# Building a binder against the ribosomal protein uS11

The target is the small ribosomal subunit protein uS11, from bacterial candidate phyla. Its sequence, possibly one domain of the full protein, is: MAETSKKTISKKKKSNYKRSTRTVTKGRLYVSATFNNTLVSISDEKGNVLCWESTGGSGFSGSRKSTPYAATITVENAINKAKNNYGMNQMEVYLKGPGPGRDVALRVLRAQGIRVTLIADLTPVPHNGTRPRKARN

The starting binder, a 65-residue minibinder, is: QEFIINGDYKLTLDIDYKGDFVTITVYLPGGEKLILILRRESADETFERYYDFIIDYAEYYLEEQ

Computed backbone of the complex, before any changes:
Amino acid sequence: MAETSKKTISKKKKSNYKRSTRTVTKGRLYVSATFNNTLVSISDEKGNVLCWESTGGSGFSGSRKSTPYAATITVENAINKAKNNYGMNQMEVYLKGPGPGRDVALRVLRAQGIRVTLIADLTPVPHNGTRPRKARN
Amino acid sequence: QEFIINGDYKLTLDIDYKGDFVTITVYLPGGEKLILILRRESADETFERYYDFIIDYAEYYLEEQ
């Protein structure tokens, strides 16, 4: 009696990327930097959000969410998603709020080699400061 | 229009006021531009905050020459 052997069919796991149908080379980085939290989102040029991160979503809690380190990781995670999932290499940057995420975002962008074509700082400020510009020549 | 001197290199700026905002166009080496949109009442302070970034960015383009 010949015994019938059954070949095991291995289950192939596909890599899931956030990319749906396209590469997005140019996008917009939005950073909302409060004293308590940093929220980062990245969109295409039409404003469709592609990915986002927050200090809470990056694994920080309590007072650690307000640190420059937490803000750095949050911005890095968002930029890495945009680069890896969409091939993004150029960004317009929109910054709002007084928290540490505002300054950190530019440092991370420079370190990651992202081309920055626009910086909009929309942080509300109190009544106008009185200092003249030091670099005025 | 204003000029900023950075060692051996001059940056050219074009400043345009639009209500509560100021648009500063920084002309980079190689014909590239960086656009800053800042609130009018804090534009000087905010520009100084980003000055080191702007200079480092301009030096990157200069070295690409």

Everything here, structures and outcomes alike, is computed: a model's score for the interface stands in for binding, and nothing has been measured.

## Strand 4 and the strand beside it

Trial 1 is L36N. L36 sits in the binder's strand 4, where its side chain rests against I119 of the target. L36N vs. the template, in predicted binding: a large advantage to the template, which stays as it was. N36 forms backbone hydrogen bonds with the target's T117 and I119 but no longer covers I119 with its side chain, and the binder's S42 loses its contact with V125. The likely reason is polarity: an amide is a poor substitute for a greasy side chain beside isoleucine.

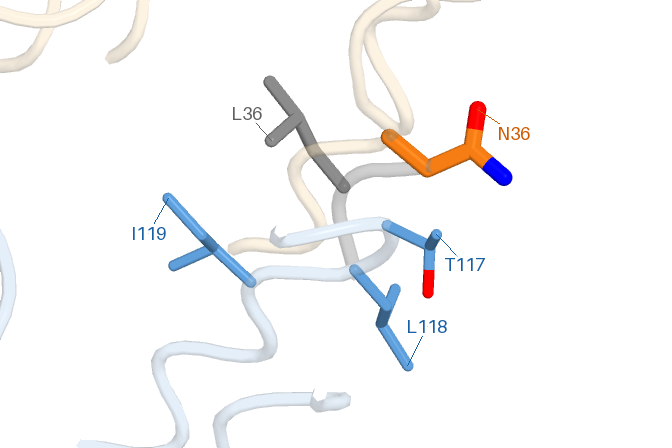
L36N, with the old side chain in gray, the new one in orange and target residues T117, L118 and I119 in blue. Throughout, dashed lines are the polar contacts of just the one model drawn; some don't hold up in repeat predictions, and the text doesn't count them.

Trial 2 is Y9L. Y9 lies in strand 2 of the binder and has no lasting contact with the target. Note re Y9L: it is predicted to improve affinity for uS11, so L9 is carried forward into the template. L9 doesn't reach the target either, and S42's hold on V125 loosens. The contacts therefore don't explain the gain; an effect within the binder itself is possible, but the model doesn't show one.

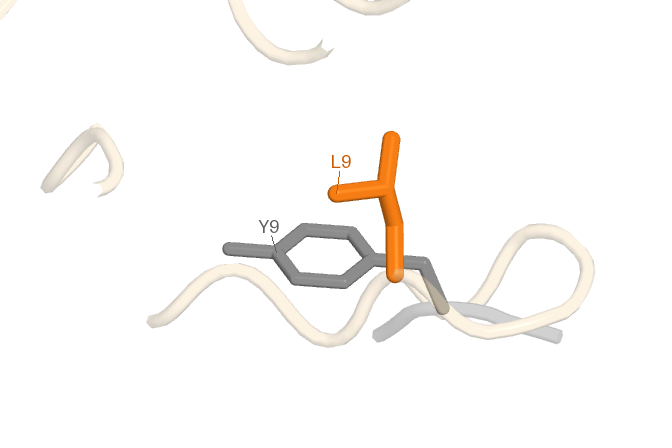
Y9L, with no target residue close enough to be drawn.

Trial 3 is E32F. E32, in strand 4, forms a salt bridge with the target's R115. I'd call E32F neutral for predicted binding, and the template keeps E32. F32 gives up the charge pairing but lies against the same arginine, while the binder's F21 loses its contact with L122. Perhaps an aromatic ring on R115 makes up for the lost salt bridge.

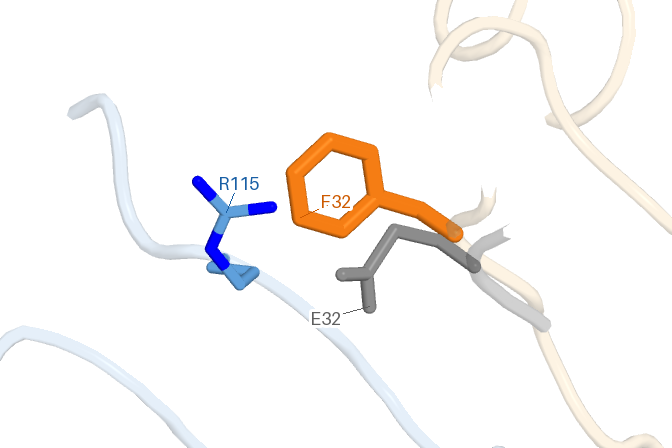
E32F beside target residue R115.

## The loop after strand 4

Trial 4 is E41P. E41 is in the loop that leads from strand 4 to the helix, and in the template it touches the target's V125. Should E41P be made, recognition of uS11 is expected to deteriorate, so E41 stays. P41 has no lasting contact with the target. R39 of the binder gains a side-chain hydrogen bond to the backbone of L122, but L36 loses I119. Proline's smaller side chain probably can't replace what glutamate offers here.

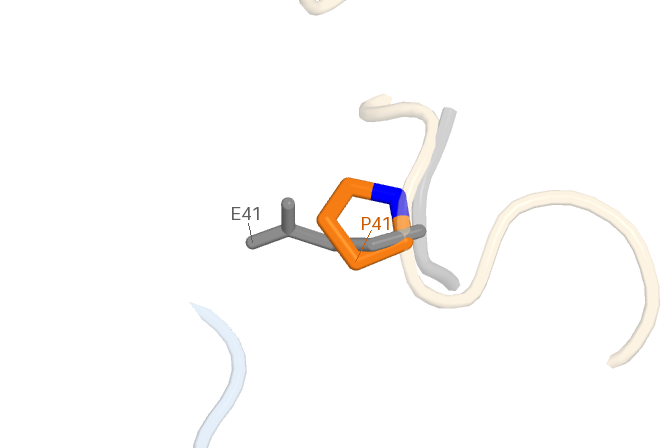
E41P, with the old binder laid onto the new pose and no target residue close enough to be drawn.

Trial 5 is S42E, one position further along the loop. S42 only grazes V125 in the template. Here's what S42E does to this binder: it lowers the modelled affinity, and S42 is kept. E42 settles on nothing in the target, and L36 again loses I119. A plausible reading is that a charged side chain gains nothing from a hydrophobic neighbor such as V125.

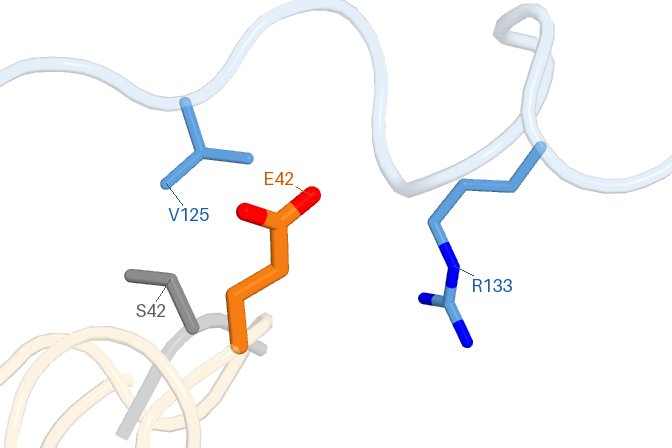
S42E near target residues V125 and R133.

## Strand 4 and the helix facing it

Trial 6 is L34W. L34, in strand 4, lies across V116, T117 and I119 of the target. L34W vs. the template, in predicted binding: a large advantage to the template, and L34 remains. On contacts alone this is surprising. W34 still covers all three residues and adds a side-chain hydrogen bond to the backbone of V116; elsewhere, the binder's R39 and Y57 gain hydrogen bonds to the backbones of L122 and I114. The contacts don't account for the loss, though tryptophan may simply be too bulky for this spot.

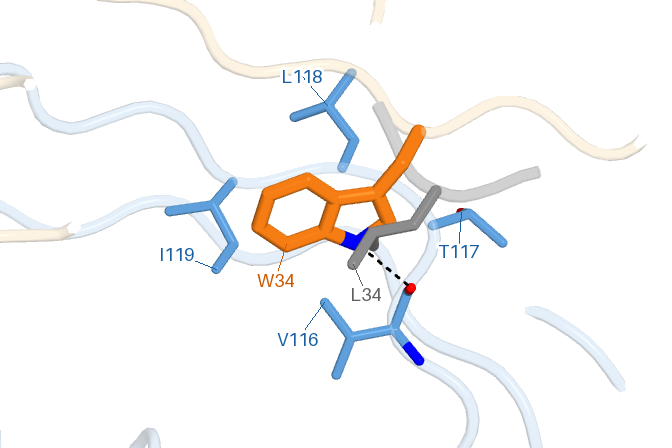
L34W over target residues V116, T117, L118 and I119.

Trial 7 pairs I37V with D56E. I37, in strand 4, rests on L118 and A120 and shares backbone hydrogen bonds with I119 and D121; D56, in the helix, forms a salt bridge with the target's R110. Note re I37V + D56E: together they are predicted to leave affinity for uS11 about as it is, and neither is adopted. V37 keeps the backbone hydrogen bonds and A120 but gives up L118, as expected of a smaller side chain. E56 keeps the salt bridge, while E32 loses its own with R115. The tie belongs to the pair, so opposing effects could be hidden in it.

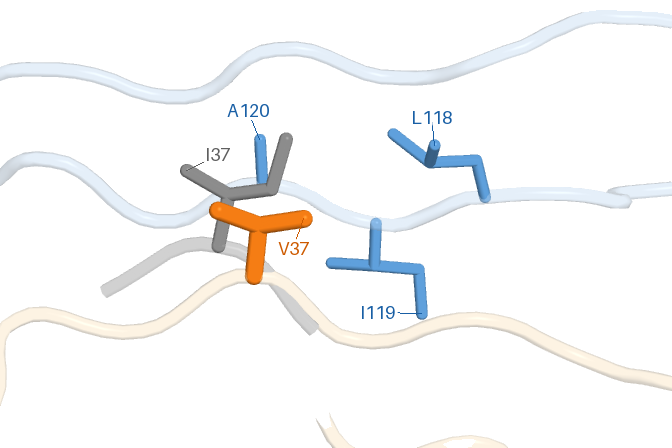
I37V near target residues L118, I119 and A120.

Trial 8 is Y57D, also in the helix. Y57 lies against V116 and makes a side-chain hydrogen bond to that residue's backbone. I'd call Y57D a winner for predicted binding, and D57 joins L9 in the template. D57 lets go of V116 and forms a salt bridge with R110. Around it, R39 picks up T123, including a hydrogen bond to its backbone, and the backbone of F53 hydrogen-bonds to R110. The likely attraction is charge: an acid suits an arginine, even one that D56 already engages.

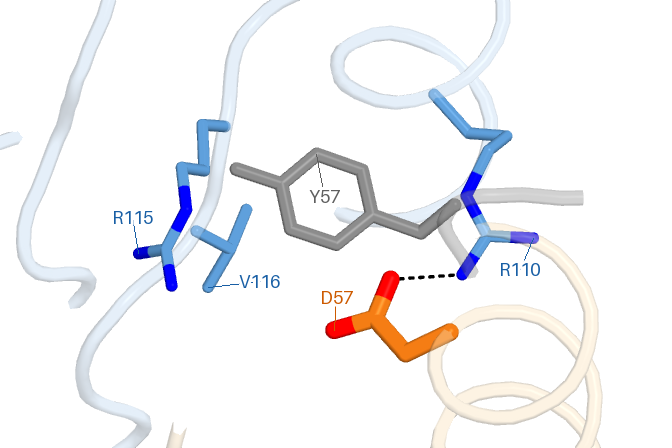
Y57D near target residues R110, R115 and V116.

## The hydrophobic middle

Trial 9 is L36Y, a return to the strand position of trial 1. In the current template L36 merely brushes I119. Should L36Y be made, recognition of uS11 is expected to deteriorate sharply, so L36 stays. Y36 actually lies more firmly on I119, though the hydrogen bond from F53's backbone to R110 disappears. The added contact clearly doesn't pay. Taken with L36N, the result hints that this position wants a side chain that is both greasy and no larger than leucine.

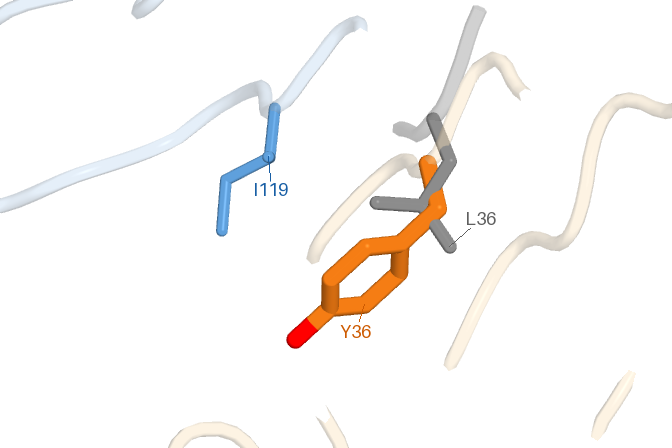
L36Y beside target residue I119.

Trial 10 is Y50I. Y50, in the helix, touches L95, L106, I119 and D121 of the target and hydrogen-bonds to D121. Here's what Y50I does to this binder: it lowers the modelled affinity by a wide margin, and Y50 is retained. I50 holds on to L106 alone, and R39 loses P124. Isoleucine has neither the hydroxyl to hydrogen-bond with D121 nor the ring to span so many neighbors, which probably explains much of the drop.

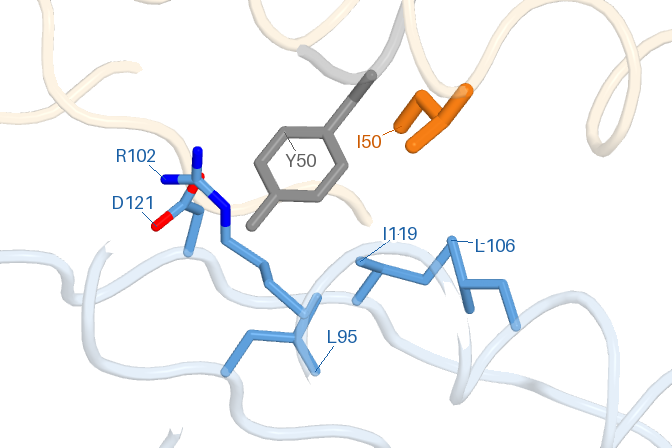
Y50I among target residues L95, R102, L106, I119 and D121.

## Strand 3 and the acidic face of the helix

Trial 11 is F21M. F21 reaches from strand 3 to L122 of the target. F21M vs. the template, in predicted binding: roughly a tie, and F21 stays. M21 only skims L122, and R39 loses its contacts with T123. Since methionine is also hydrophobic, the position may not be demanding about shape.

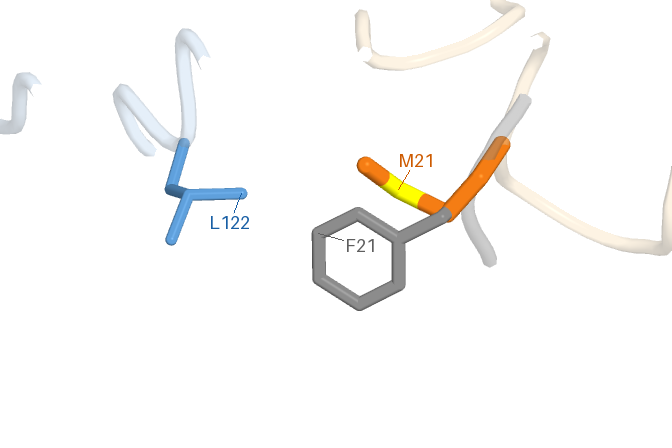
F21M beside target residue L122.

Trial 12 pairs D56E with E63A, both in the helix. D56 holds R110 through a salt bridge; E63 has no lasting contact with the target. Note re D56E + E63A: the pair is predicted to improve affinity for uS11, and both edits are carried forward. E56 keeps the salt bridge, A63 touches nothing on the target, and R39 loses its contact with T123. The contacts don't show where the gain comes from, and the two edits aren't separated. D56E also took part in the tie of trial 7, but with a different partner and an earlier template, so that doesn't settle the credit.

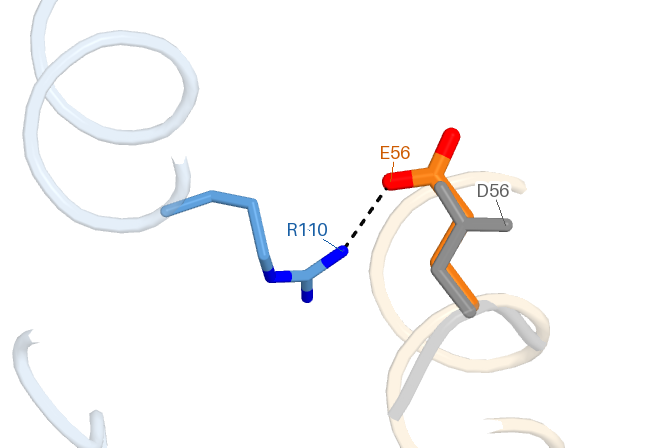
D56E beside target residue R110.

Trial 13 is F21W, back in strand 3, where F21 still rests on L122. I'd call F21W neutral for predicted binding, and the template is unchanged. W21 keeps L122, while L36 regains I119 and R39 regains T123. Phenylalanine, methionine and tryptophan all score about alike here, perhaps because each offers L122 a hydrophobic surface.

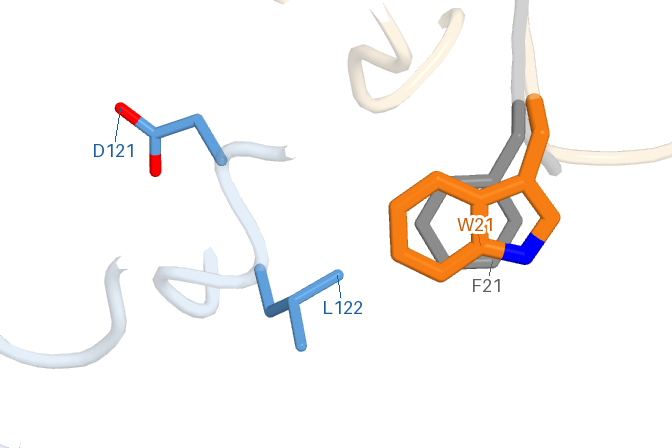
F21W near target residues D121 and L122.

Trial 14 repeats E32F on the newer template, in which E32 no longer has a lasting contact with the target. Should E32F be made, recognition of uS11 is expected to continue much as before, and E32 is kept. F32 just grazes R115. With so little contact on either side of the edit, a small effect is unsurprising.

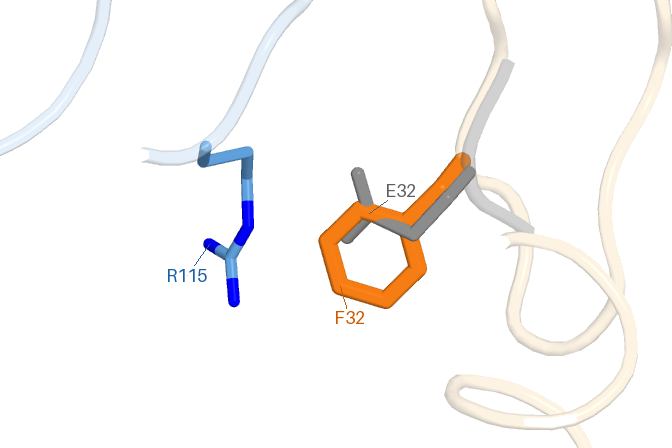
E32F near target residue R115.

## Along the helix

Trial 15 pairs Y50M with Y61D. Y50 makes the same contacts as in trial 10, and Y61, near the end of the helix, lies on R115 and hydrogen-bonds to it. Here's what Y50M + Y61D does to this binder: it lowers the modelled affinity greatly, and both tyrosines stay. M50 keeps only I119, losing the hydrogen bond to D121. D61 trades its tyrosine contacts for a salt bridge with R115. L36 gains I119, and F53's backbone loses R110. Y50I failed by itself, so the change at 50 is the natural suspect, but the pair leaves Y61D's share unknown.

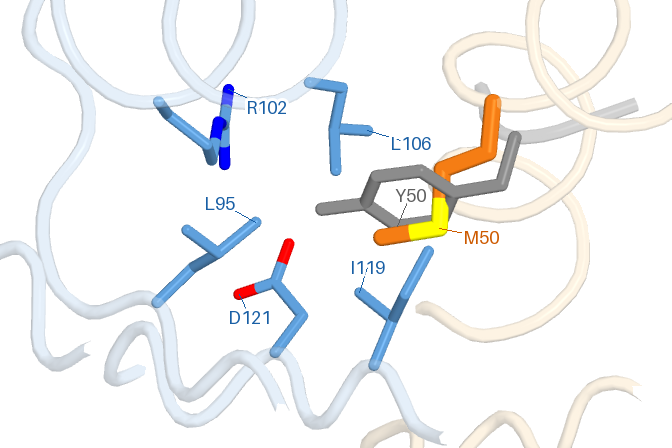
Y50M among target residues L95, R102, L106, I119 and D121.

Trial 16 is K18R, in strand 2, where K18 has no lasting contact with the target. K18R vs. the template, in predicted binding: about a tie, and K18 remains. R18 doesn't engage the target either. The pose shifts and L36 gains I119, with no clear benefit. The edit preserves the positive charge, which fits a small effect.

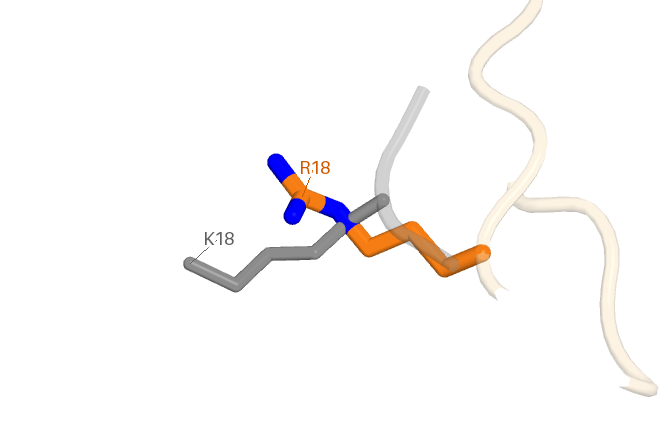
K18R, with no target residue close enough to be drawn.

Trial 17 is E56M. E56 holds R110 by a salt bridge. Note re E56M: it is predicted to weaken affinity for uS11, so E56 stays. M56 still lies against R110 but can't pair with its charge, and that is the likely cost.

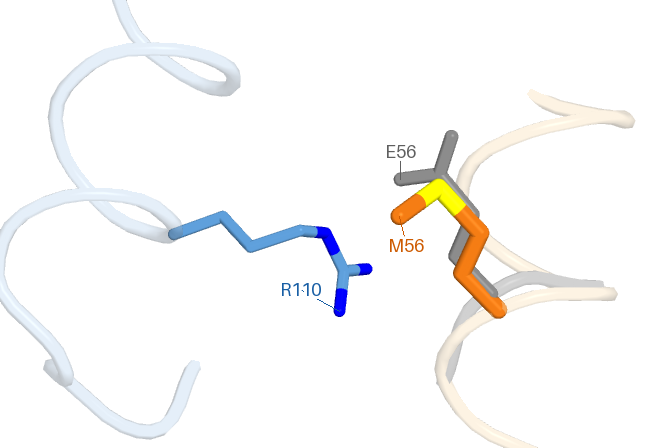
E56M beside target residue R110.

## The finished interface

The best design carries Y9L, D56E, Y57D and E63A, and is predicted to bind far better than the start: QEFIINGDLKLTLDIDYKGDFVTITVYLPGGEKLILILRRESADETFERYYDFIIEDAEYYLAEQ

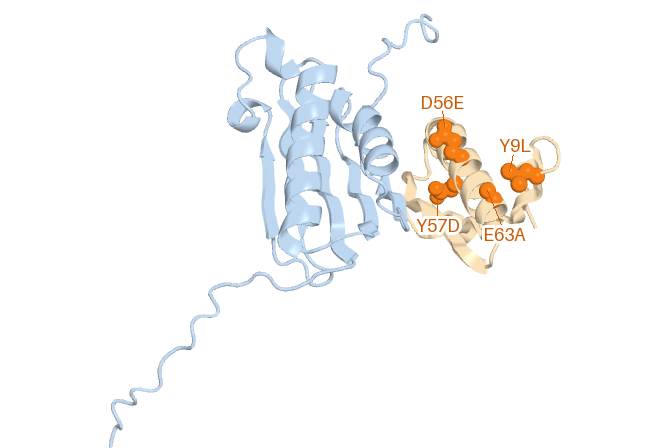
The whole final complex, with uS11 in pale blue, the binder in pale orange and the side chains that differ from the start as orange spheres.

## What uS11 wants from a binder

The predictions favor a hydrophobic strand 4 set against the target's 116–121 stretch. Leucine is the best choice tried at 34 and 36: tryptophan at 34, and asparagine or tyrosine at 36, all cost a great deal. I35 and I37 add backbone hydrogen bonds as well as greasy contact; I35 was never varied, and I37V was seen only within a tied pair.

On the helix, Y50 looks hardest to replace, combining broad contact with a hydrogen bond to the target's D121. Acids at 56 and 57 suit R110. Glutamate at 56 outscores methionine, though its advantage over aspartate is unproven. F53, R49 and T46 also meet the target but went untested, and Y61 was changed only alongside Y50.

Elsewhere there is more freedom. Position 21 accepts several hydrophobic side chains, and 32 accepts glutamate or phenylalanine. In the loop, the predictions favor keeping E41 and S42 over proline and glutamate, respectively.

The broader caution is that extra contacts are no guarantee. L34W and L36Y both gain some and are still predicted to bind far worse, while Y9L helps without touching the target.